Q: A methionine lies among phenylalanines and isoleucines on the strands that form this site. The target is a DUF3224 domain-containing protein from Tessaracoccus, or possibly one domain of it: MSIRGTFEIEITPGDALLSGTGRFDFTKVWEGDILGASKGVMISAGDPASGTAGYVCMEAFEGEIGGKKGTLAFQQLGTMDHGNQGLRYIVVPGSGTGDLEGTIGVLNLTVDEDAGTHSVVLELSSNR

The starting design is a 94-residue minibinder: SEILEVLRALLYFIVAIAWLPGHPGVVFGDPLRRFISIYLKVKKSDDGDEIVELAEEALDVLEEIKDKMKKMNVKSPSFDDLVDELREAIKENQ

This is the structural model for those sequences.
């Protein structure tokens, strides 16, 4: 099942826990089939100028997904290795509340550079 | 230098911004590559006049990046504050 959303984001630097790492806090306002708000933290490491760096995120969503109300957590693992980029963006299993209880899936983030827009497709999985 | 530290903070911030809506190479493209080039030149320079010229070039690139941020629905008052810190650091080193 495919569910689509877009978001507006605000990003603020925070205090890094360790030398050589970064911390950024963010909030999102979601529109579309993913409708609500989320807040999250990014922790990064590596040297982006070198073309090799990475990050993790934990993000808490509250609102409606496909008409189901509740909360859900998302997590990201981002990598850049000699300029080769990867992203894994998933629902944290077991994180759903309310009508979102039991929700699992993968978020696919795409960017349209010409239109200057981005979208997220949440591909729900069969729990089993 | 003060300029180098602010440029470094801006670089990390730009990459974080690009990661969350997409990947840096996709979101910012050429402006990000140009900003990285400027940062690396400042990092290697011992010439104060060269550093100031490079920092002024960086301000131009940062305006392109800010335009892309607007198109991508990215709000960041903290980014604007860092750009202002760069302007102040340039003035203090002229």
């Amino acid at each position: 099942m495919s569910i689509r959303g877009t978001f507006e984001i605000e990003i603020t630097p925070g205090d890094a826990l360790l030398s050589g790492t970064g911390r950024f806090d963010f909030t999102k306002v979601w529109e579309g089939d993913i409708l609500g708000a989320s807040k999250g933290v990014m922790i990064s490491a590596g040297d982006p100028a070198s073309g090799t760096a990475g990050y993790v995120c934990m993000e808490a969503f509250e609102g409606e997904i496909g008409g189901k109300k509740g909360t859900l957590a998302f997590q990201q693992l981002g990598t850049m290795d000699h300029g080769n980029q990867g992203l894994r963006y998933i629902v944290v299993p077991g994180s759903g509340t309310g009508d979102l209880e039991g929700t699992i899936g993968v978020l696919n983030l795409t960017v349209d550079e010409d239109a200057g827009t981005h979208s997220v497709v949440l591909e729900l999985s069969s729990n089993r | 230098s003060e300029i180098l530290e602010v440029l470094r903070a801006l670089l990390y911030f730009i990459v974080a911004i690009a990661w969350l809506p997409g990947h840096p190479g996709v979101v910012f493209g050429d402006p990000l590559r140009r900003f990285i080039s400027i940062y690396l030149k400042v990092k290697k320079s011992d010439d104060g006049d060269e550093i100031v010229e490079l920092a002024e070039e960086a301000l131009d690139v940062l305006e392109e990046i800010k335009d892309k941020m607007k198109k991508m629905n990215v709000k960041s008052p903290s980014f604007d504050d860092l750009v202002d810190e760069l302007r102040e650091a340039i003035k203090e080193n002229q």

How do the two meet?

A: The structures and outcomes here are all computed predictions, not measurements. The binder's first helix lies across target I11, F24 and M42, while binder loop residues N73 to S76 run along the target strand from E8 to I11. Each variant changes the binder and is compared with the incumbent, the best design so far.

Q: Following I17V+Y39V+V74A, how does binding compare with the starting design's?

A: It is predicted to be far worse. In the incumbent, I17 in helix 1 rests on target I11, Y39 in helix 3 on target A49, and loop residue V74 on target I9. The variant has no reliable modelled pose. Trimming all three may remove too much nonpolar surface, but their effects can't be separated.

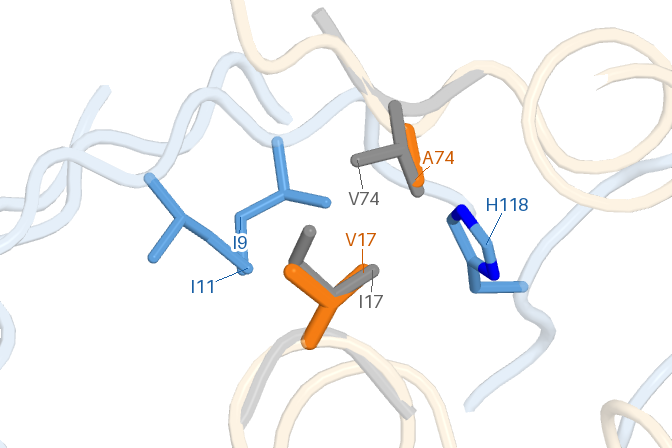
Close-up of V74A+I17V with target I9, I11 and H118, showing old side chains in gray, new ones in orange and target residues in blue. Only one of the repeated predictions is pictured each time, with dashes for its possible hydrogen bonds; the text follows the consensus of the predictions, so the two can differ.

Q: Does L20Q+V26H+V74Y reduce affinity for the target?

A: Yes, predicted affinity falls sharply. L20, in helix 1, sits among target I9, I11, F26 and M42. Glutamine keeps only I9 and hydrogen-bonds to target Q76, which may be poor compensation for placing an amide in greasy surroundings. In helix 2, H26 loses valine's contact with target V111 and just grazes E113. Y74 still meets target I9, but binder M72 loses its packing.

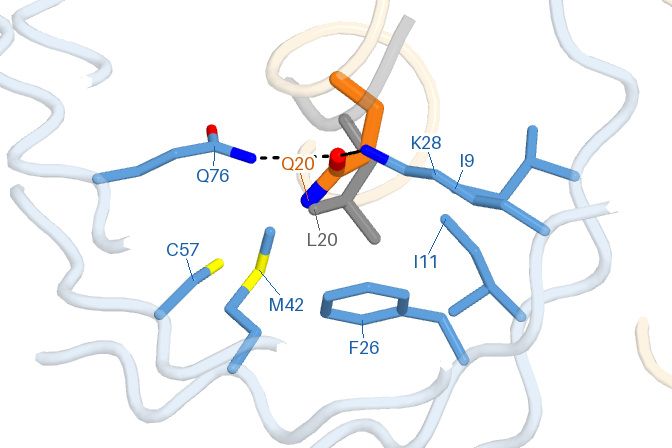
Close-up of L20Q with target I9, I11, F26, M42 and Q76.

Q: Does I36M+P77Y disrupt association with the target?

A: Yes, the prediction is weaker association. M36 touches target A49 as isoleucine does. P77, at the start of helix 5, rests on target E10, whereas tyrosine finds no lasting partner. Losing proline's contact and rigidity beside the strand-binding loop is a plausible cause.

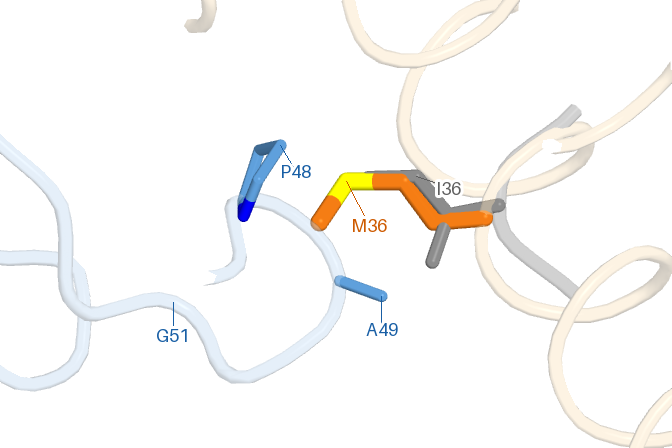
Close-up of I36M with target P48, A49 and G51.

Q: With V15I+L20Q+K71S, would the complex be more or less stable?

A: Much less stable, by prediction. I15 keeps valine's contact with target P48, and position 71 in helix 4 only brushes the target before and after. Q20 holds target I9 and F26 but gives up I11 and M42. Glutamine here is now common to two large setbacks, which makes it a suspect, though it never appears alone.

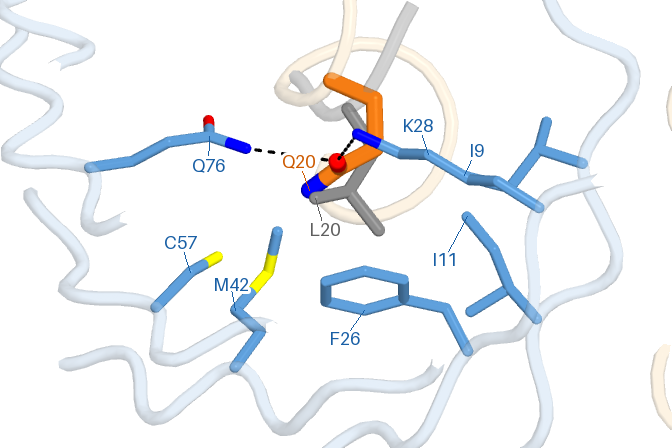
Close-up of L20Q with target I9, I11, F26, M42 and Q76.

Q: Is D67E+M72Y+L82R likely to make the binder stickier?

A: Yes, it is predicted to be stickier, and this variant becomes the incumbent. In helix 4, M72 lies against target V111, G116 and H118. Tyrosine keeps V111 and G116, adds T117 and makes a backbone hydrogen bond with H118, while neighboring binder K71 gains a bond to the backbone of target E113. The broad ring may suit the flat surface around a glycine. Positions 67 and 82 make no steady target contact either way, but could contribute indirectly.

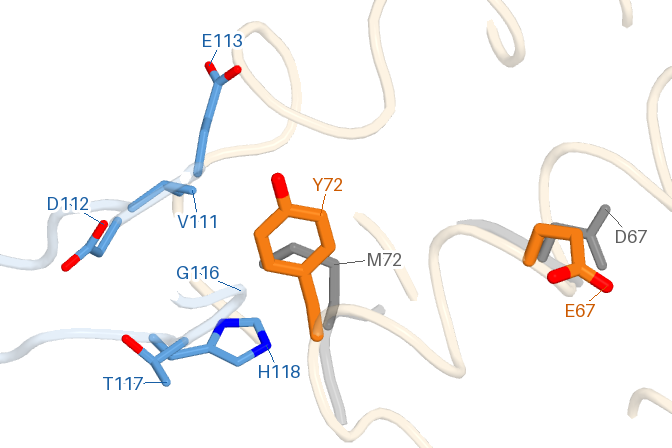
Close-up of M72Y+D67E with target V111, G116, T117 and H118.

Q: Following F13Y+A16I+V26A, how does the binder compare with the new incumbent?

A: It is predicted to bind far worse. In helix 1, Y13 still meets target P13 and F24, and I16 still meets F24 and M42. A26 gives up only a faint touch on target E113. However, binder W19 loses target M42, and binder L11 and I36 lose target P48 and A49. Extra bulk at 13 and 16 may shift the helix.

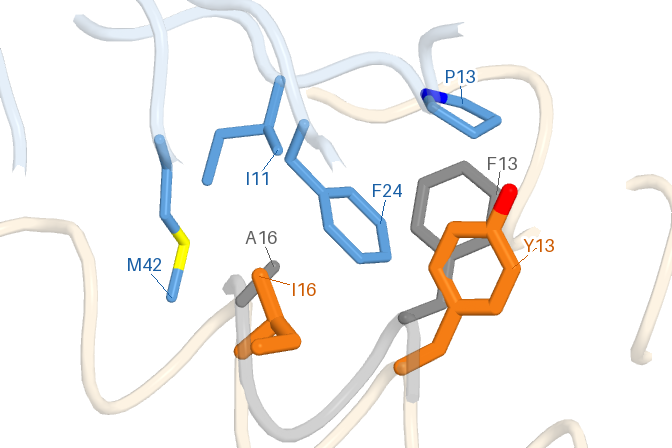
Close-up of A16I+F13Y with target I11, P13, F24 and M42.

Q: Does V27H+K71L+S78G reduce affinity?

A: Yes, predicted affinity drops steeply. The incumbent has V27 on target V111, K71 bonded to the backbone of target E113 and resting on G116, and S78 on target P13. The variant's placement is too uncertain to read new contacts from. Glycine could loosen helix 5, but any of the changes may be responsible.

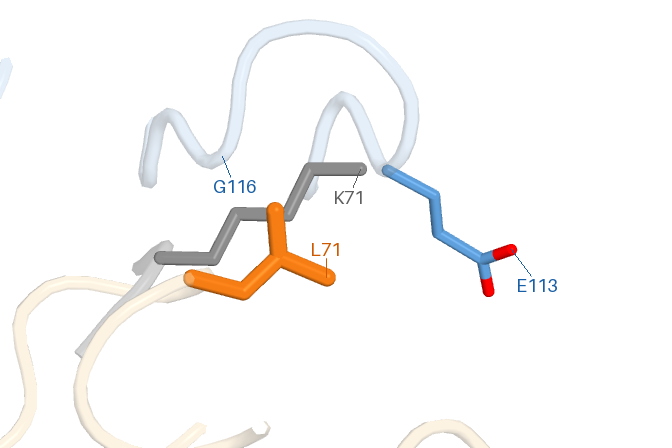
Close-up of K71L with target E113 and G116.

Q: Does G22I+K71N disrupt association?

A: Yes, severely in the prediction. G22, in the loop after helix 1, only skims target L87 and L109, and isoleucine does little more against L109, V111 and H118. N71 loses lysine's bond to target E113 and scarcely reaches G116. A branched side chain may also hinder a turn that glycine makes easily.

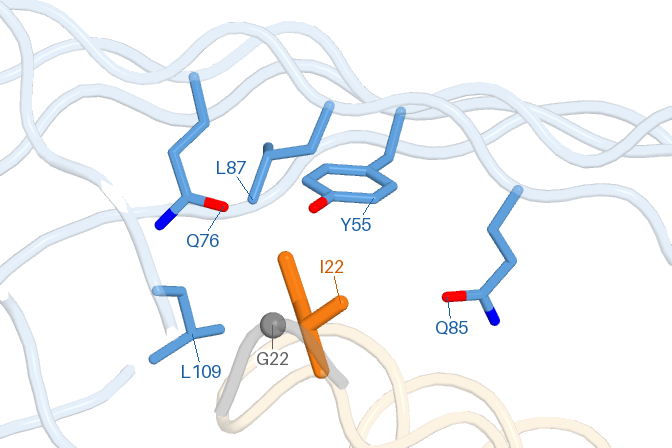
Close-up of G22I with target Y55, Q76, Q85, L87 and L109.

Q: With H23N+S78G, would the complex be more or less stable?

A: The modelled complex is far less stable. Loop residue H23 lies against target V111 and H118 and hydrogen-bonds to H118, while asparagine keeps none of that. G78 loses target P13, and binder S76 slips off target I11. Contacts vanish in separate regions with little in return, so either change could matter.

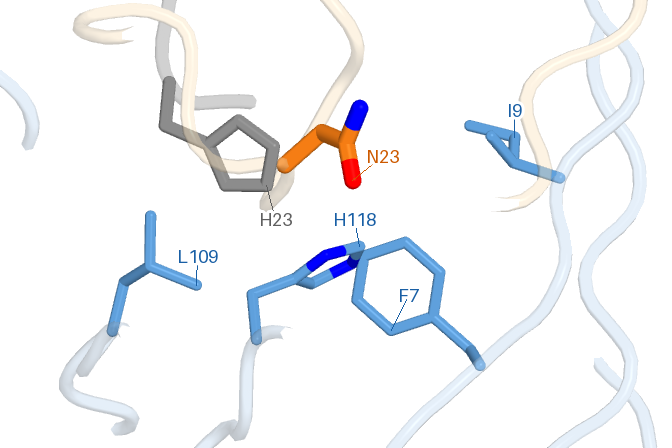
Close-up of H23N with target F7, I9, L109 and H118, the old binder laid onto the new pose.

Q: Is G22M+Y39W likely to make the binder stickier?

A: No, it is expected to be less sticky. M22 reaches target L87, Y89 and L109, and W39 keeps tyrosine's contact with target A49. Meanwhile binder W19 loses target M80 and binder V27 loses target V111. Methionine's new packing may not repay the loss of glycine's flexibility, though the tryptophan could also be at fault.

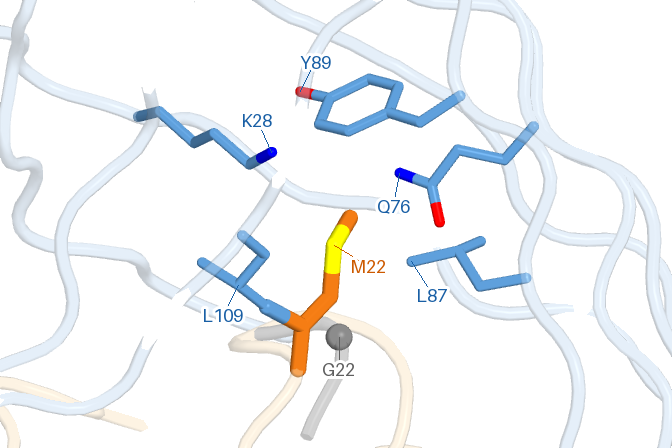
Close-up of G22M with target L87, Y89 and L109.

Q: Following F13V+A16Y+W19E, how does binding compare with the incumbent's?

A: It is predicted to be far worse. In the incumbent, F13 covers target P13 and F24, A16 sits against target F24 and M42, and W19 spreads over target M42, A53, G54, Y55 and M80. No dependable pose emerges for the variant. Shrinking one ring, crowding the alanine's spot and swapping tryptophan for a charge probably spoils this nonpolar face.

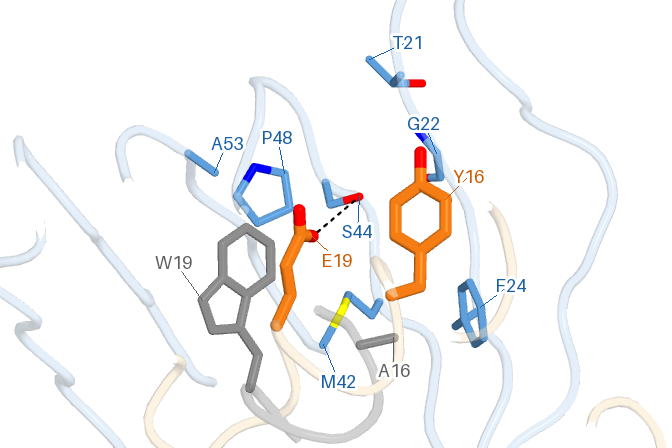
Close-up of W19E+A16Y with target F24, M42, S44, P48 and A53.

Q: Does L11Y+I17L+S78V reduce affinity?

A: Yes, computed affinity is much lower. Y11 keeps leucine's contacts with target P48 and A49 and adds a hydrogen bond to the A49 backbone. Position 17 still grazes target I11, and 78 still meets target P13. The losses lie elsewhere in helix 1: Y12, F13 and A16 leave target P48, F24 and M42, respectively. That suggests a displaced helix.

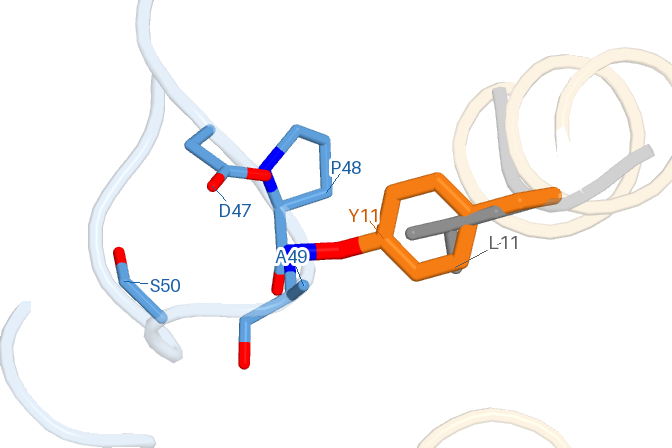
Close-up of L11Y with target D47, P48, A49 and S50.

Q: Does V15A+K71A+N73D disrupt association?

A: Yes, modelled association weakens. A15 still touches target P48, and D73 keeps the backbone pairing with target I9. But D73 puts a negative charge against target E8, and A71 loses the bond to target E113 and most of its contact with G116. Repulsion and lost packing are both plausible causes.

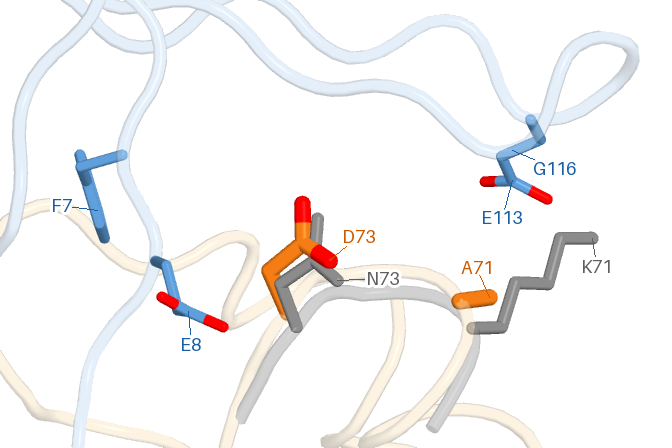
Close-up of N73D+K71A with target F7, E8, E113 and G116.

Q: With P24K+V74I, would the complex be more or less stable?

A: About equally stable in the prediction, so the incumbent stays. At the start of helix 2, lysine trades proline's contact with target Q85 for one with L87. I74 rests on target I9 just as valine does, as might be expected of a similar branched, nonpolar side chain.

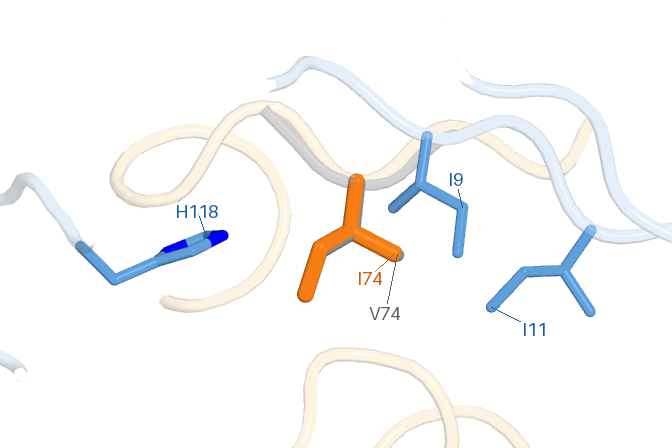
Close-up of V74I with target I9, I11 and H118.

Q: Is V26K+K75H likely to make the binder stickier?

A: No, predicted binding is about unchanged, and the incumbent stays. K26 turns a faint contact with target E113 into a salt bridge. H75 gives up lysine's salt bridge with target E8 but keeps the backbone bonds to target I9 and I11. The gain and loss may cancel, or both exposed bridges may be worth little.

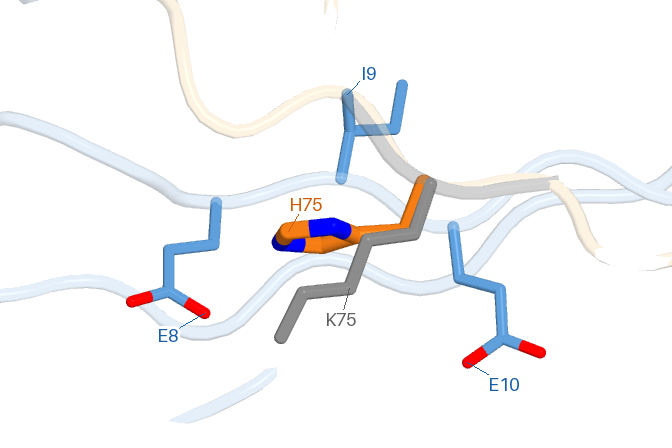
Close-up of K75H with target E8, I9 and E10.

Q: Following P21L+H23D, how does the binder compare with the incumbent?

A: It is predicted to bind better, and becomes the incumbent. At the end of helix 1, P21 hardly reaches the target, whereas leucine settles against target F7 and H118. D23 trades histidine's contacts with target V111 and H118 for Q85. Binder F13 and I17 regain target I11, and L20 regains target I9, although K71's bond to target E113 goes. Leucine may fill spare room and seat the helix better, but the aspartate's share is unknown.

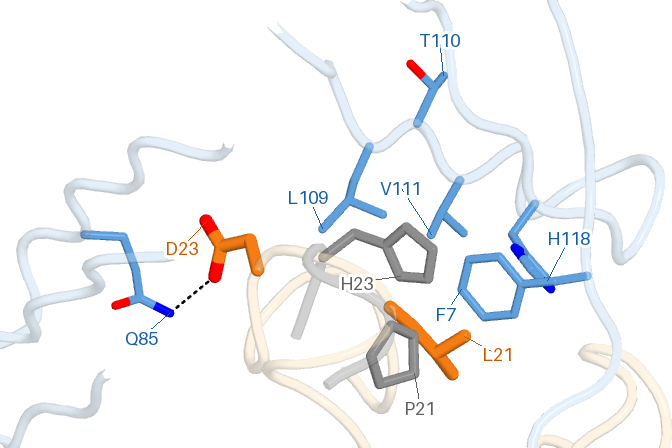
Close-up of P21L+H23D with target F7, Q85, L109, V111 and H118.

Q: Does V26K+K41R reduce affinity?

A: No, predicted affinity holds steady, and the incumbent stays. K26 lies more fully against target V111 and E113 than valine does, this time without a salt bridge, while binder D23 loses target Q85. Position 41 in helix 3 has no steady target contact with either residue. Lysine at 26 again appears tolerated without a clear benefit.

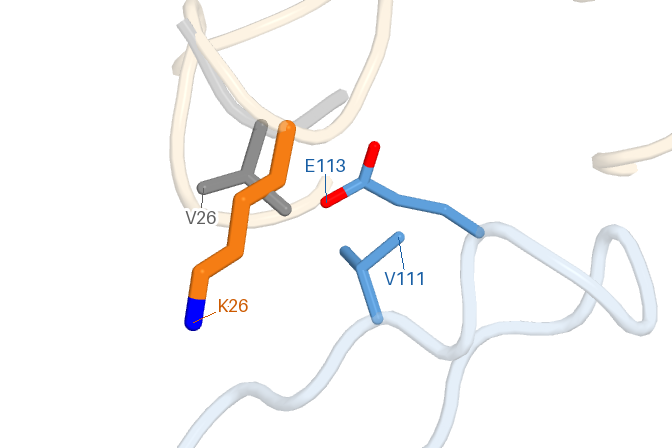
Close-up of V26K with target V111 and E113.

Q: Does Y12F+L20T+L40I disrupt association?

A: No, computed association is about the same, so nothing is carried forward. F12 keeps target P48, while I40 in helix 3 loosens its contact with target A49. T20 retains target I9 but loses I11, F26 and M42, and the contacts don't explain why that costs so little. Lost packing alone therefore seems an inadequate account of the L20Q variants. Glutamine's longer polar side chain, or the accompanying changes, may matter more.

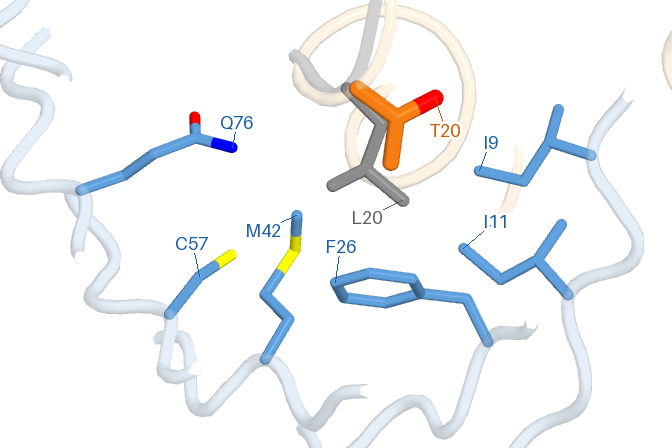
Close-up of L20T with target I9, I11, F26 and M42.

Q: With I17T+L40Y, would the complex be more or less stable?

A: Predicted stability is about equal, and the incumbent stays. T17 still meets target I11, probably because threonine keeps a branched shape. Y40 keeps target A49 and hydrogen-bonds to target D47, but binder S76 loses its bond to the backbone of target I11. The new bond, likely competing with water, brings no evident net gain.

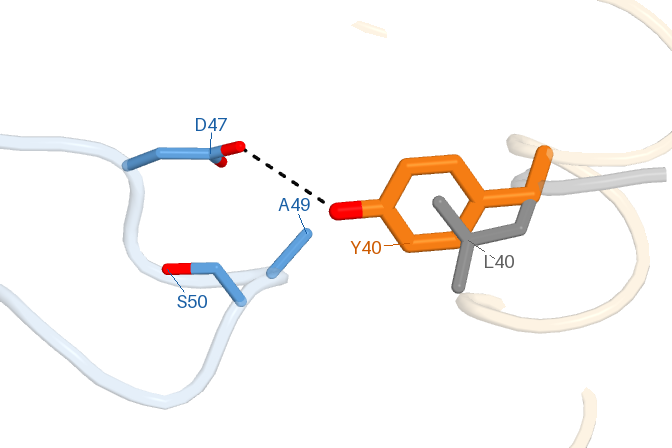
Close-up of L40Y with target D47, A49 and S50.

Q: Which design is best overall?

A: The one carrying D67E+M72Y+L82R and P21L+H23D. It is predicted to bind far better than the start, and its interface is modelled with confidence. Its sequence is: SEILEVLRALLYFIVAIAWLLGDPGVVFGDPLRRFISIYLKVKKSDDGDEIVELAEEALDVLEEIKEKMKKYNVKSPSFDDRVDELREAIKENQ

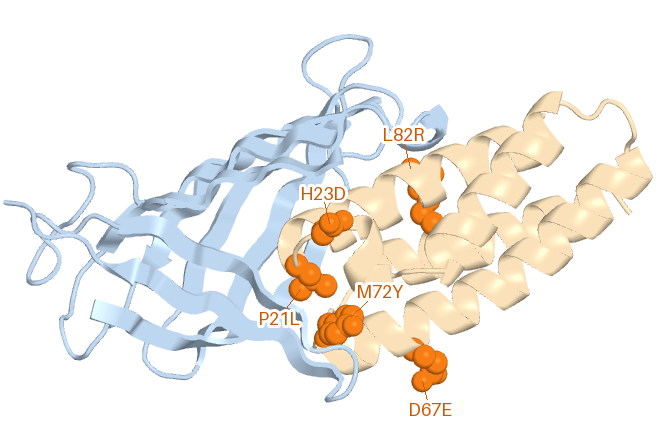
The whole final complex, with the target pale blue, the binder pale orange and side chains that differ from the start as orange spheres.

Q: What does this target want from a binder?

A: The predictions favor a closely fitting nonpolar helix over target I9, I11, F24 and M42, with binder F13 and W19 supplying rings, A16 staying small, and leucine or threonine at 20. They favor extending that surface with L21 against target F7 and H118, and Y72 across target V111 and G116 to H118, though both arrive with other changes. Binder residues 73 to 76 supply backbone bonds along the target's strand, with valine or isoleucine at 74. Binder L11, Y12, V15, I36 and Y39 surround target P48 and A49.

On the evidence of combined changes, the predictions disfavor bulk at 16, glutamine at 20, a charge at 19, an acid facing target E8, and replacing G22, K71, P77 or S78. Binder positions 24, 26 and 40 seem more forgiving, but new salt bridges and hydrogen bonds at the rim bring no clear predicted gain. A snug fit along the first helix appears to matter more.